The target is a DJ-1/PfpI family protein from Gammaproteobacteria.

Target sequence (residues cited without a prefix): MKKVILFLCQGLEEYEASAFTDAIGWTTTYGMEPVELVTVGLRKKVKCAWNFTIEPEYQLDEIDGDSFDAIAIPGGMSRAGFYEDAFDERLVSLIRKFNNQNKIIASVCVGALPVAKSGALCE

Starting antibody Fv (heavy chain H: and light chain L:, each numbered sequentially): VH: EVQLVESGGGLVQPGGSLRLSCATSGYTFSTGWIHWMRQAPGKGLEWVAGIDPLDNLKSHNQRFMDRFTISVDKSTSTAYMQMNSLRAEDTAVYYCARRVYIESDDNSYNVIVWGQGTLVTVSS VL: DIQMTQSPSSLSASVGDRVTITCRASQDILNFLNWYQQKPGKAPKLLIYYADRLASGVPSRFSGSGSGTDYTLTISSLQPEDFATYYCQQHILIAWTFGQGTKVEIK

This is the structural model for those sequences.
Amino acid sequence: MKKVILFLCQGLEEYEASAFTDAIGWTTTYGMEPVELVTVGLRKKVKCAWNFTIEPEYQLDEIDGDSFDAIAIPGGMSRAGFYEDAFDERLVSLIRKFNNQNKIIASVCVGALPVAKSGALCE
Amino acid sequence: EVQLVESGGGLVQPGGSLRLSCATSGYTFSTGWIHWMRQAPGKGLEWVAGIDPLDNLKSHNQRFMDRFTISVDKSTSTAYMQMNSLRAEDTAVYYCARRVYIESDDNSYNVIVWGQGTLVTVSS
Amino acid sequence: DIQMTQSPSSLSASVGDRVTITCRASQDILNFLNWYQQKPGKAPKLLIYYADRLASGVPSRFSGSGSGTDYTLTISSLQPEDFATYYCQQHILIAWTFGQGTKVEIK
Repeated sequence: MKKVILFLCQGLEEYEASAFTDAIGWTTTYGMEPVELVTVGLRKKVKCAWNFTIEPEYQLDEIDGDSFDAIAIPGGMSRAGFYEDAFDERLVSLIRKFNNQNKIIASVCVGALPVAKSGALCE
Repeated sequence: EVQLVESGGGLVQPGGSLRLSCATSGYTFSTGWIHWMRQAPGKGLEWVAGIDPLDNLKSHNQRFMDRFTISVDKSTSTAYMQMNSLRAEDTAVYYCARRVYIESDDNSYNVIVWGQGTLVTVSS
Repeated sequence: DIQMTQSPSSLSASVGDRVTITCRASQDILNFLNWYQQKPGKAPKLLIYYADRLASGVPSRFSGSGSGTDYTLTISSLQPEDFATYYCQQHILIAWTFGQGTKVEIK
């Protein structure tokens, strides 16, 4: 079973996160290897762009990234605090580690910004 | 072949200091955390600390406060644990371990490799 | 941190018996659970990873199951070489934690 971090930045757009959850649900349903999403964030409560408040299952600084196969990063809105979380050095460092381990890094829209800062796109 | 070899154990007096080494080979040193565990005679396994050689990020079991500190030397592919202010209850076999990622067609790559352990005895 | 509680702490069994060991986490660990076997004087040996995946070279009589906070190691037909101490371990957090261990003894 593949284990995926769904990274929940402050100010994320709810639709972008649900795109990852729905896509994974359908791959599991149609006989592909099951995938488990684990939600991870920098805040106990994440205020999304459009009225949802969500609680990540785990905090970034406690999670063992070595136990995961992939990281998925939805985009969000700068005025809602997205860039503060997206450019956090701990997130960027985790993405760099995934790149060095040849793991999967997926992003949507401005969720690519921490990926770019990590240096992963230079390869 | 991936190997971890602990060394530096021995007999030490209470209040003394000791530095353990974890020499690694057969795998890229900077890929993944190196963890230290201990096991007192007749007791269970206890996590002590971990270090990620890539960015020198560290995590310590707060039970030991600041008595044990960890480091790495990338040039020798070796992790270290400096143990200070040793007490009798620190007597244990100390292990290092790490996750190894072996990529294959079916992604069977989540192996934990342990060293053989090194004995630390703290007594007068 | 996450506390891991194993049960029983010890058991006596005969060759051929079915043995079941349980492990409870203080919070949902999402199947990030290893099982180890340890014999005296040896390092722990990985048996099961991600709750139910058999490690390479481990006999098929070993199996893992469970989810959420409750996990089980089963030995379907105990063999003489299976008398050992077994540990569960969560690895969802960097700060690994282990169960107290379960010693499996010959009856």

Every structure and binding outcome described here is computed, not measured.

## Mutant 1: L:Q27G

L:Q27G is predicted to weaken binding greatly relative to the starting design. The CDR-L1 glutamine only grazes target Y58, and the mutant cannot be placed reliably on the target. So marginal a contact does not explain the loss, although glycine may make the loop too flexible.

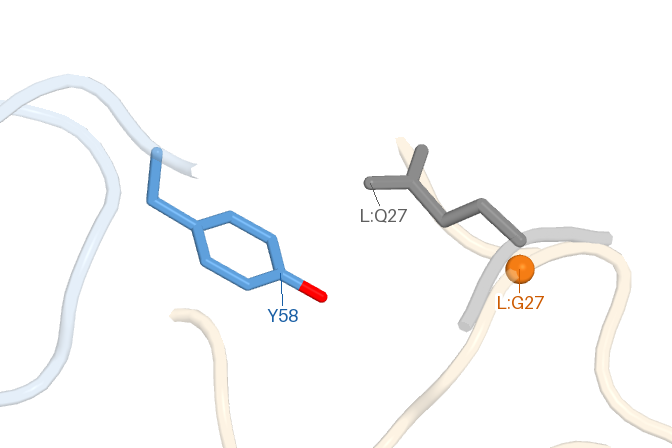
L:Q27G near Y58, with the old side chain gray, the new one orange and target residues blue. Here and below, any dashes link polar atoms that lie close in one sampled model; a bond that most other predictions lack is treated as absent in the text.

## Mutant 2: H:D52S

With H:D52S, predicted binding is sharply reduced. The CDR-H2 aspartate lies against K97 and forms a salt bridge with it, whereas the serine mutant has no dependable modelled position. Losing the charge partner of this helical lysine is a plausible cause.

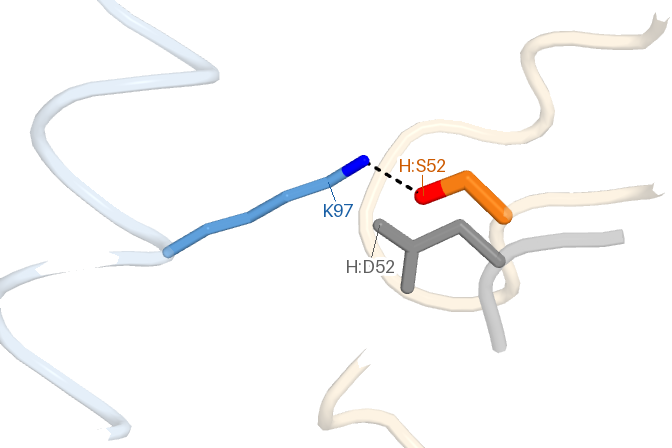
H:D52S and target K97.

## Mutant 3: L:F32M/L:L93I

L:F32M/L:L93I leaves predicted binding essentially unchanged. In CDR-L1, phenylalanine covers K3, V38, S67 and F68, while methionine retains K3 and F68. In CDR-L3, isoleucine meets Y58 and E62 as leucine does. These hydrophobic exchanges appear tolerated together, but the starting design remains the current lead.

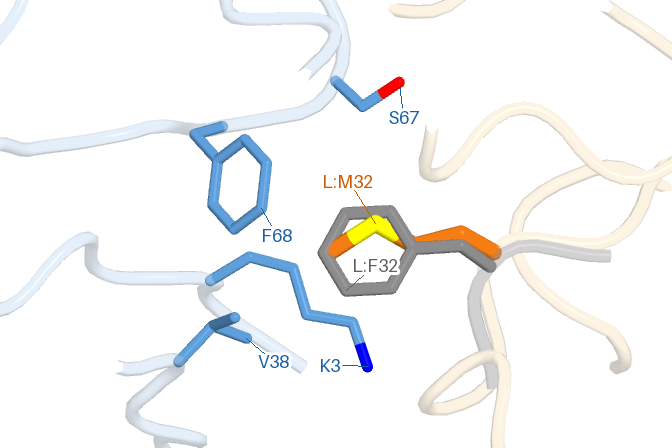
L:F32M among K3, V38, S67 and F68.

## Mutant 4: H:S30R/L:I94L

H:S30R/L:I94L is predicted to strengthen binding greatly and becomes the current lead. In CDR-H1, serine makes no consistent contact, but the longer arginine reaches Q101 and N102. In CDR-L3, leucine keeps the backbone hydrogen bond to E62 and the packing against I63 and D64, though it no longer packs against E62. Elsewhere, H:D55 switches its salt bridge from K97 to R96. The gain may reflect an adjusted fit across both chains, and this mutant alone cannot assign it to either mutation.

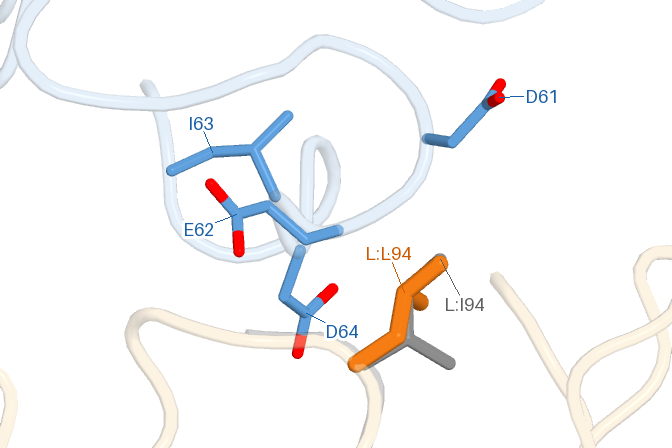
L:I94L beside D61, E62, I63 and D64.

## Mutant 5: L:I92L

Predicted binding is improved by L:I92L, which is carried forward. In the preceding lead, this CDR-L3 isoleucine rests against Y58 and shares a backbone hydrogen bond with D64. Leucine keeps both and also reaches I63. Branching farther from the backbone probably suits this hydrophobic patch, outweighing a lost hydrogen bond between H:R99 and S67.

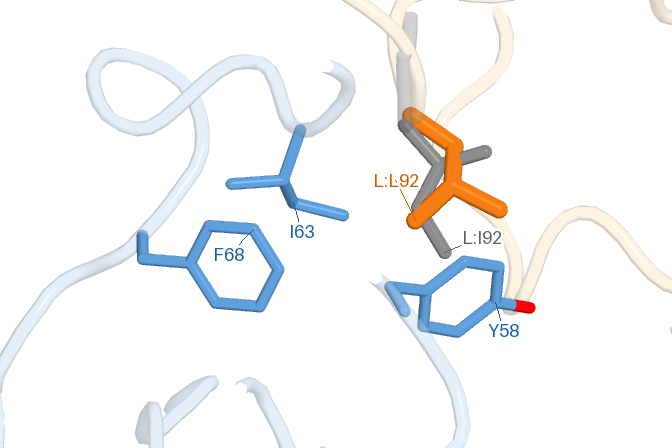
L:I92L with Y58, I63 and F68.

## Mutant 6: H:G32Y

H:G32Y is predicted to strengthen binding and joins the current lead. Glycine in CDR-H1 hardly reaches D66 and Q101, whereas tyrosine lies against both, apparently filling space between two helical segments of the target. H:T31 gains a backbone hydrogen bond to N100 and H:R99 recovers its bond to S67, although H:Y101 loses contact with D66.

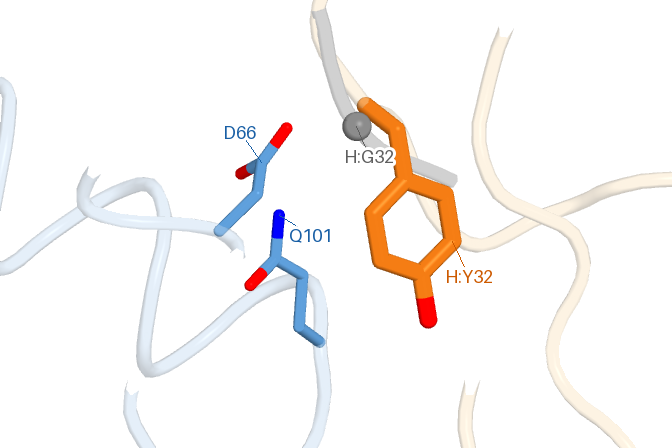
H:G32Y with D66 and Q101.

## Mutant 7: H:D55Q/L:F32T

For H:D55Q/L:F32T, predicted binding is reduced. Glutamine in CDR-H2 still hydrogen bonds to S93, but replaces the salt bridge to R96 with a neutral hydrogen bond. The small threonine in CDR-L1 keeps K3 while giving up S67 and F68. Either the missing charge or the reduced hydrophobic cover could be responsible.

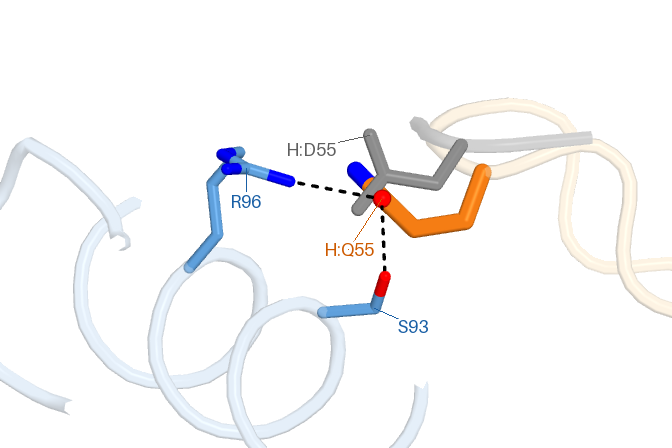
H:D55Q with S93 and R96.

## Mutant 8: L:L92F/L:L94H

L:L92F/L:L94H is predicted to weaken binding. Phenylalanine adds V38 and F68 to the leucine's contacts, and histidine adds packing against I63 and a hydrogen bond to its backbone. However, L:L30 loses V38, and L:D28 comes close to the like-charged E36. The larger CDR-L3 side chains may displace CDR-L1, offsetting their added contacts.

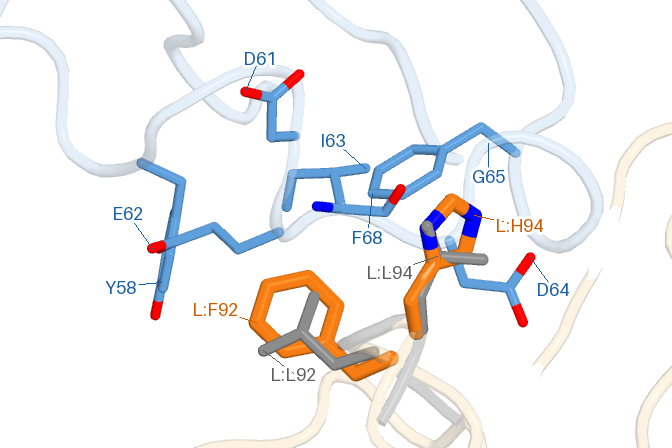
L:L92F/L:L94H near Y58, the D61–G65 stretch and F68.

## Mutant 9: L:L92Y

Predicted binding falls steeply with L:L92Y. Like phenylalanine, tyrosine extends beyond Y58 and I63 to V38 and F68. Again L:L30 loses V38 and L:D28 approaches E36, and L:Y50 also loses its hydrogen bond to the S67 backbone. The recurring pattern suggests that an aromatic ring crowds this site, and the hydroxyl may be a further burden in hydrophobic surroundings.

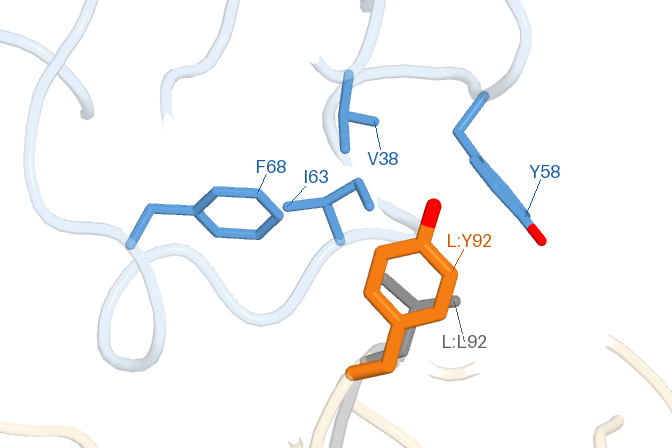
L:L92Y among V38, Y58, I63 and F68.

## Mutant 10: H:R99N/L:L93K

The H:R99N/L:L93K mutant shows reduced predicted binding. In the current lead, the CDR-H3 arginine forms salt bridges with D64 and D66 and a hydrogen bond with S67; asparagine merely rests against D66. Lysine in CDR-L3 gains a salt bridge to E62 but loses the leucine's contact with I63. The new ion pair probably cannot repay these losses, though the two mutations are not separated.

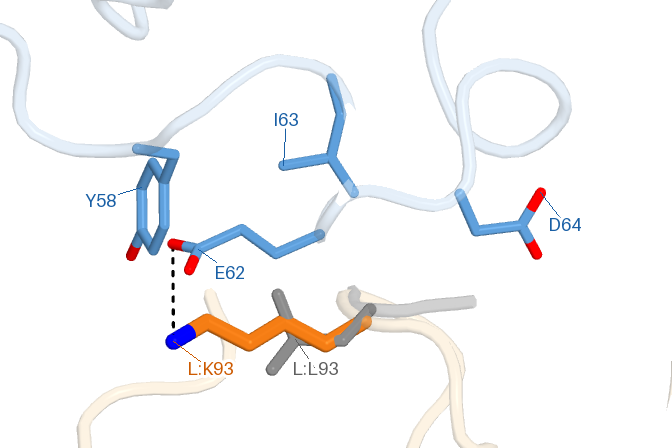
L:L93K with Y58, E62, I63 and D64.

## Mutant 11: L:L94Y

L:L94Y is predicted to weaken binding. Leucine in the current lead lies against D64, while tyrosine spreads over D61, E62, I63 and D64 and keeps the backbone bond to E62. Its neighbor L:L93 loses Y58. A bulky ring on this acidic stretch may disturb the seating of CDR-L3, which would also fit the result for the histidine-containing mutant.

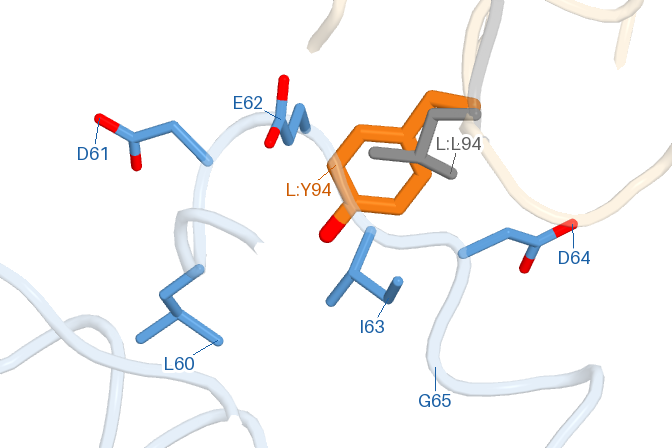
L:L94Y along target residues L60 to G65.

## Mutant 12: H:F29I

Predicted binding is about the same with H:F29I, which is not retained. The CDR-H1 phenylalanine hydrogen bonds to N100 through its backbone, whereas isoleucine only brushes that residue. Neither the ring nor this bond appears essential.

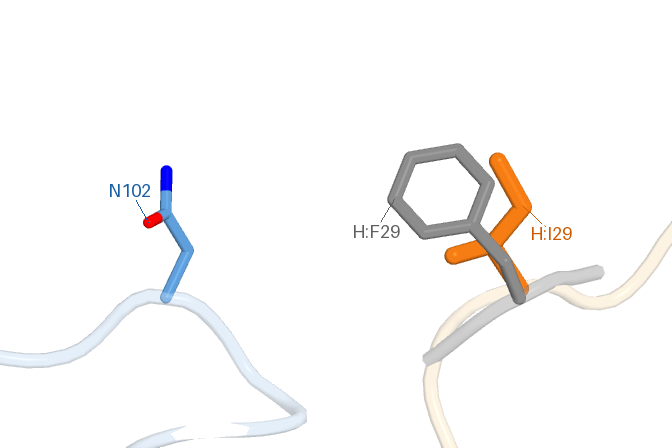
H:F29I with target N102.

## Mutant 13: H:R30S

The reversion H:R30S has no appreciable effect on predicted binding, and the current lead keeps arginine. Serine gives up the packing and hydrogen bond with Q101, but its backbone and that of H:T31 now bond to K97. Arginine is thus dispensable in this background. This points to L:I94L as the likelier source of the gain in mutant 4, although the intervening mutations make that inference uncertain.

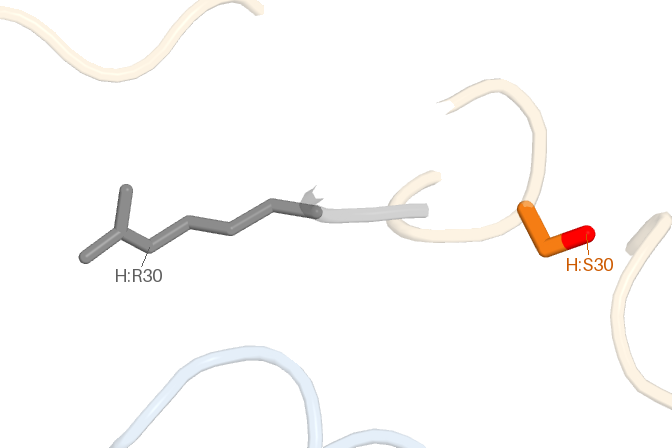
H:R30S with the old binder overlaid on the new pose, and no target residue near enough to be drawn.

## Mutant 14: H:R99K/L:H91D

H:R99K/L:H91D is predicted to weaken binding severely. H:R99 engages D64, D66 and S67, and L:H91 in CDR-L3 hydrogen bonds to S67 through both backbone and side chain. The mutant yields no trustworthy arrangement of the complex. Lysine keeps the charge but may not reproduce arginine's branched hydrogen bonding, and aspartate brings negative charge toward an acidic patch; either could contribute.

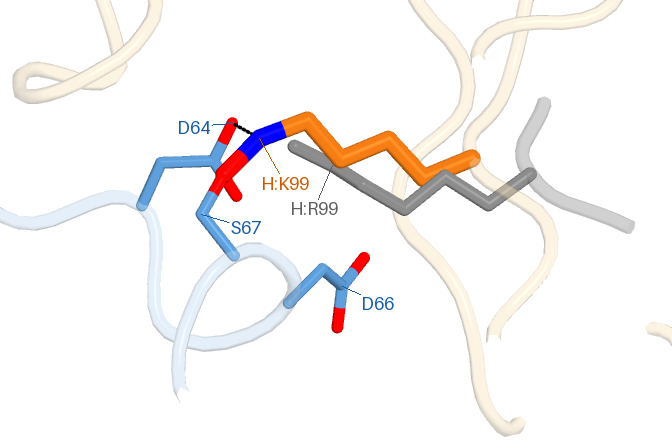
H:R99K with D64, D66 and S67.

## Mutant 15: H:D52N/H:R99E

With H:D52N/H:R99E, predicted binding is greatly reduced. H:D52 only skims K97 in the current lead, and asparagine is similarly peripheral to S93 and K97. Glutamate at H:99 replaces the salt bridges to D64 and D66 with like-charge encounters and loses the bond to S67. Repulsion is the likeliest explanation, although an effect of H:D52N cannot be excluded.

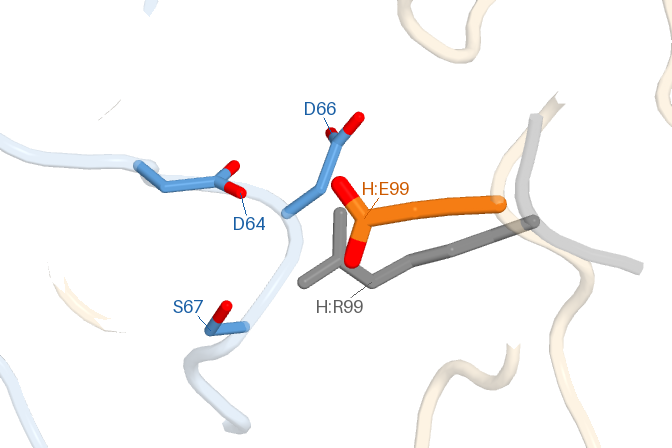
H:R99E with D64, D66 and S67.

## Final design and target preferences

The best design is mutant 6, which carries H:S30R/H:G32Y/L:I92L/L:I94L. Its interface is modelled with confidence, and its predicted binding is far stronger than that of the starting design.

Final sequence: VH: EVQLVESGGGLVQPGGSLRLSCATSGYTFRTYWIHWMRQAPGKGLEWVAGIDPLDNLKSHNQRFMDRFTISVDKSTSTAYMQMNSLRAEDTAVYYCARRVYIESDDNSYNVIVWGQGTLVTVSS VL: DIQMTQSPSSLSASVGDRVTITCRASQDILNFLNWYQQKPGKAPKLLIYYADRLASGVPSRFSGSGSGTDYTLTISSLQPEDFATYYCQQHLLLAWTFGQGTKVEIK

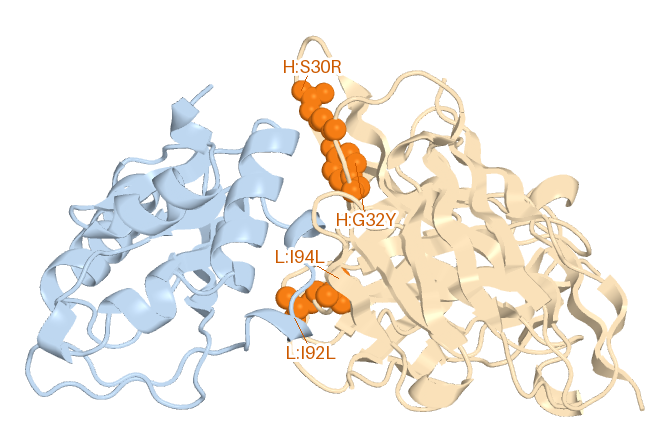
The final complex, with the target pale blue, the binder pale orange and side chains that differ from the start as orange spheres.

The predictions favor a binder centered on target E62–S67. Arginine at H:99 complements D64 and D66, supported by hydrogen bonds from L:H91 to S67, L:W96 to D64 and the H:W33 backbone to D66. CDR-L3 adds backbone bonds to E62 and D64, and leucine is the preferred side chain among those tried at L:92 and L:94.

Around this center, the models favor tyrosine at H:32 against D66 and Q101, and aspartates at H:52 and H:55 facing the basic R96/K97 helix. Sizable hydrophobic residues suit L:32 and L:93, while H:29 and H:30 tolerate the substitutions tried. The evidence for H:55, H:99, L:32, L:91 and L:93 comes only from paired mutations.

The predictions argue against aromatic rings at L:92 or L:94, negative charge near D64 and D66, glycine at L:27 and serine at H:52. Additional contacts appear useful only when the neighboring residues remain well seated.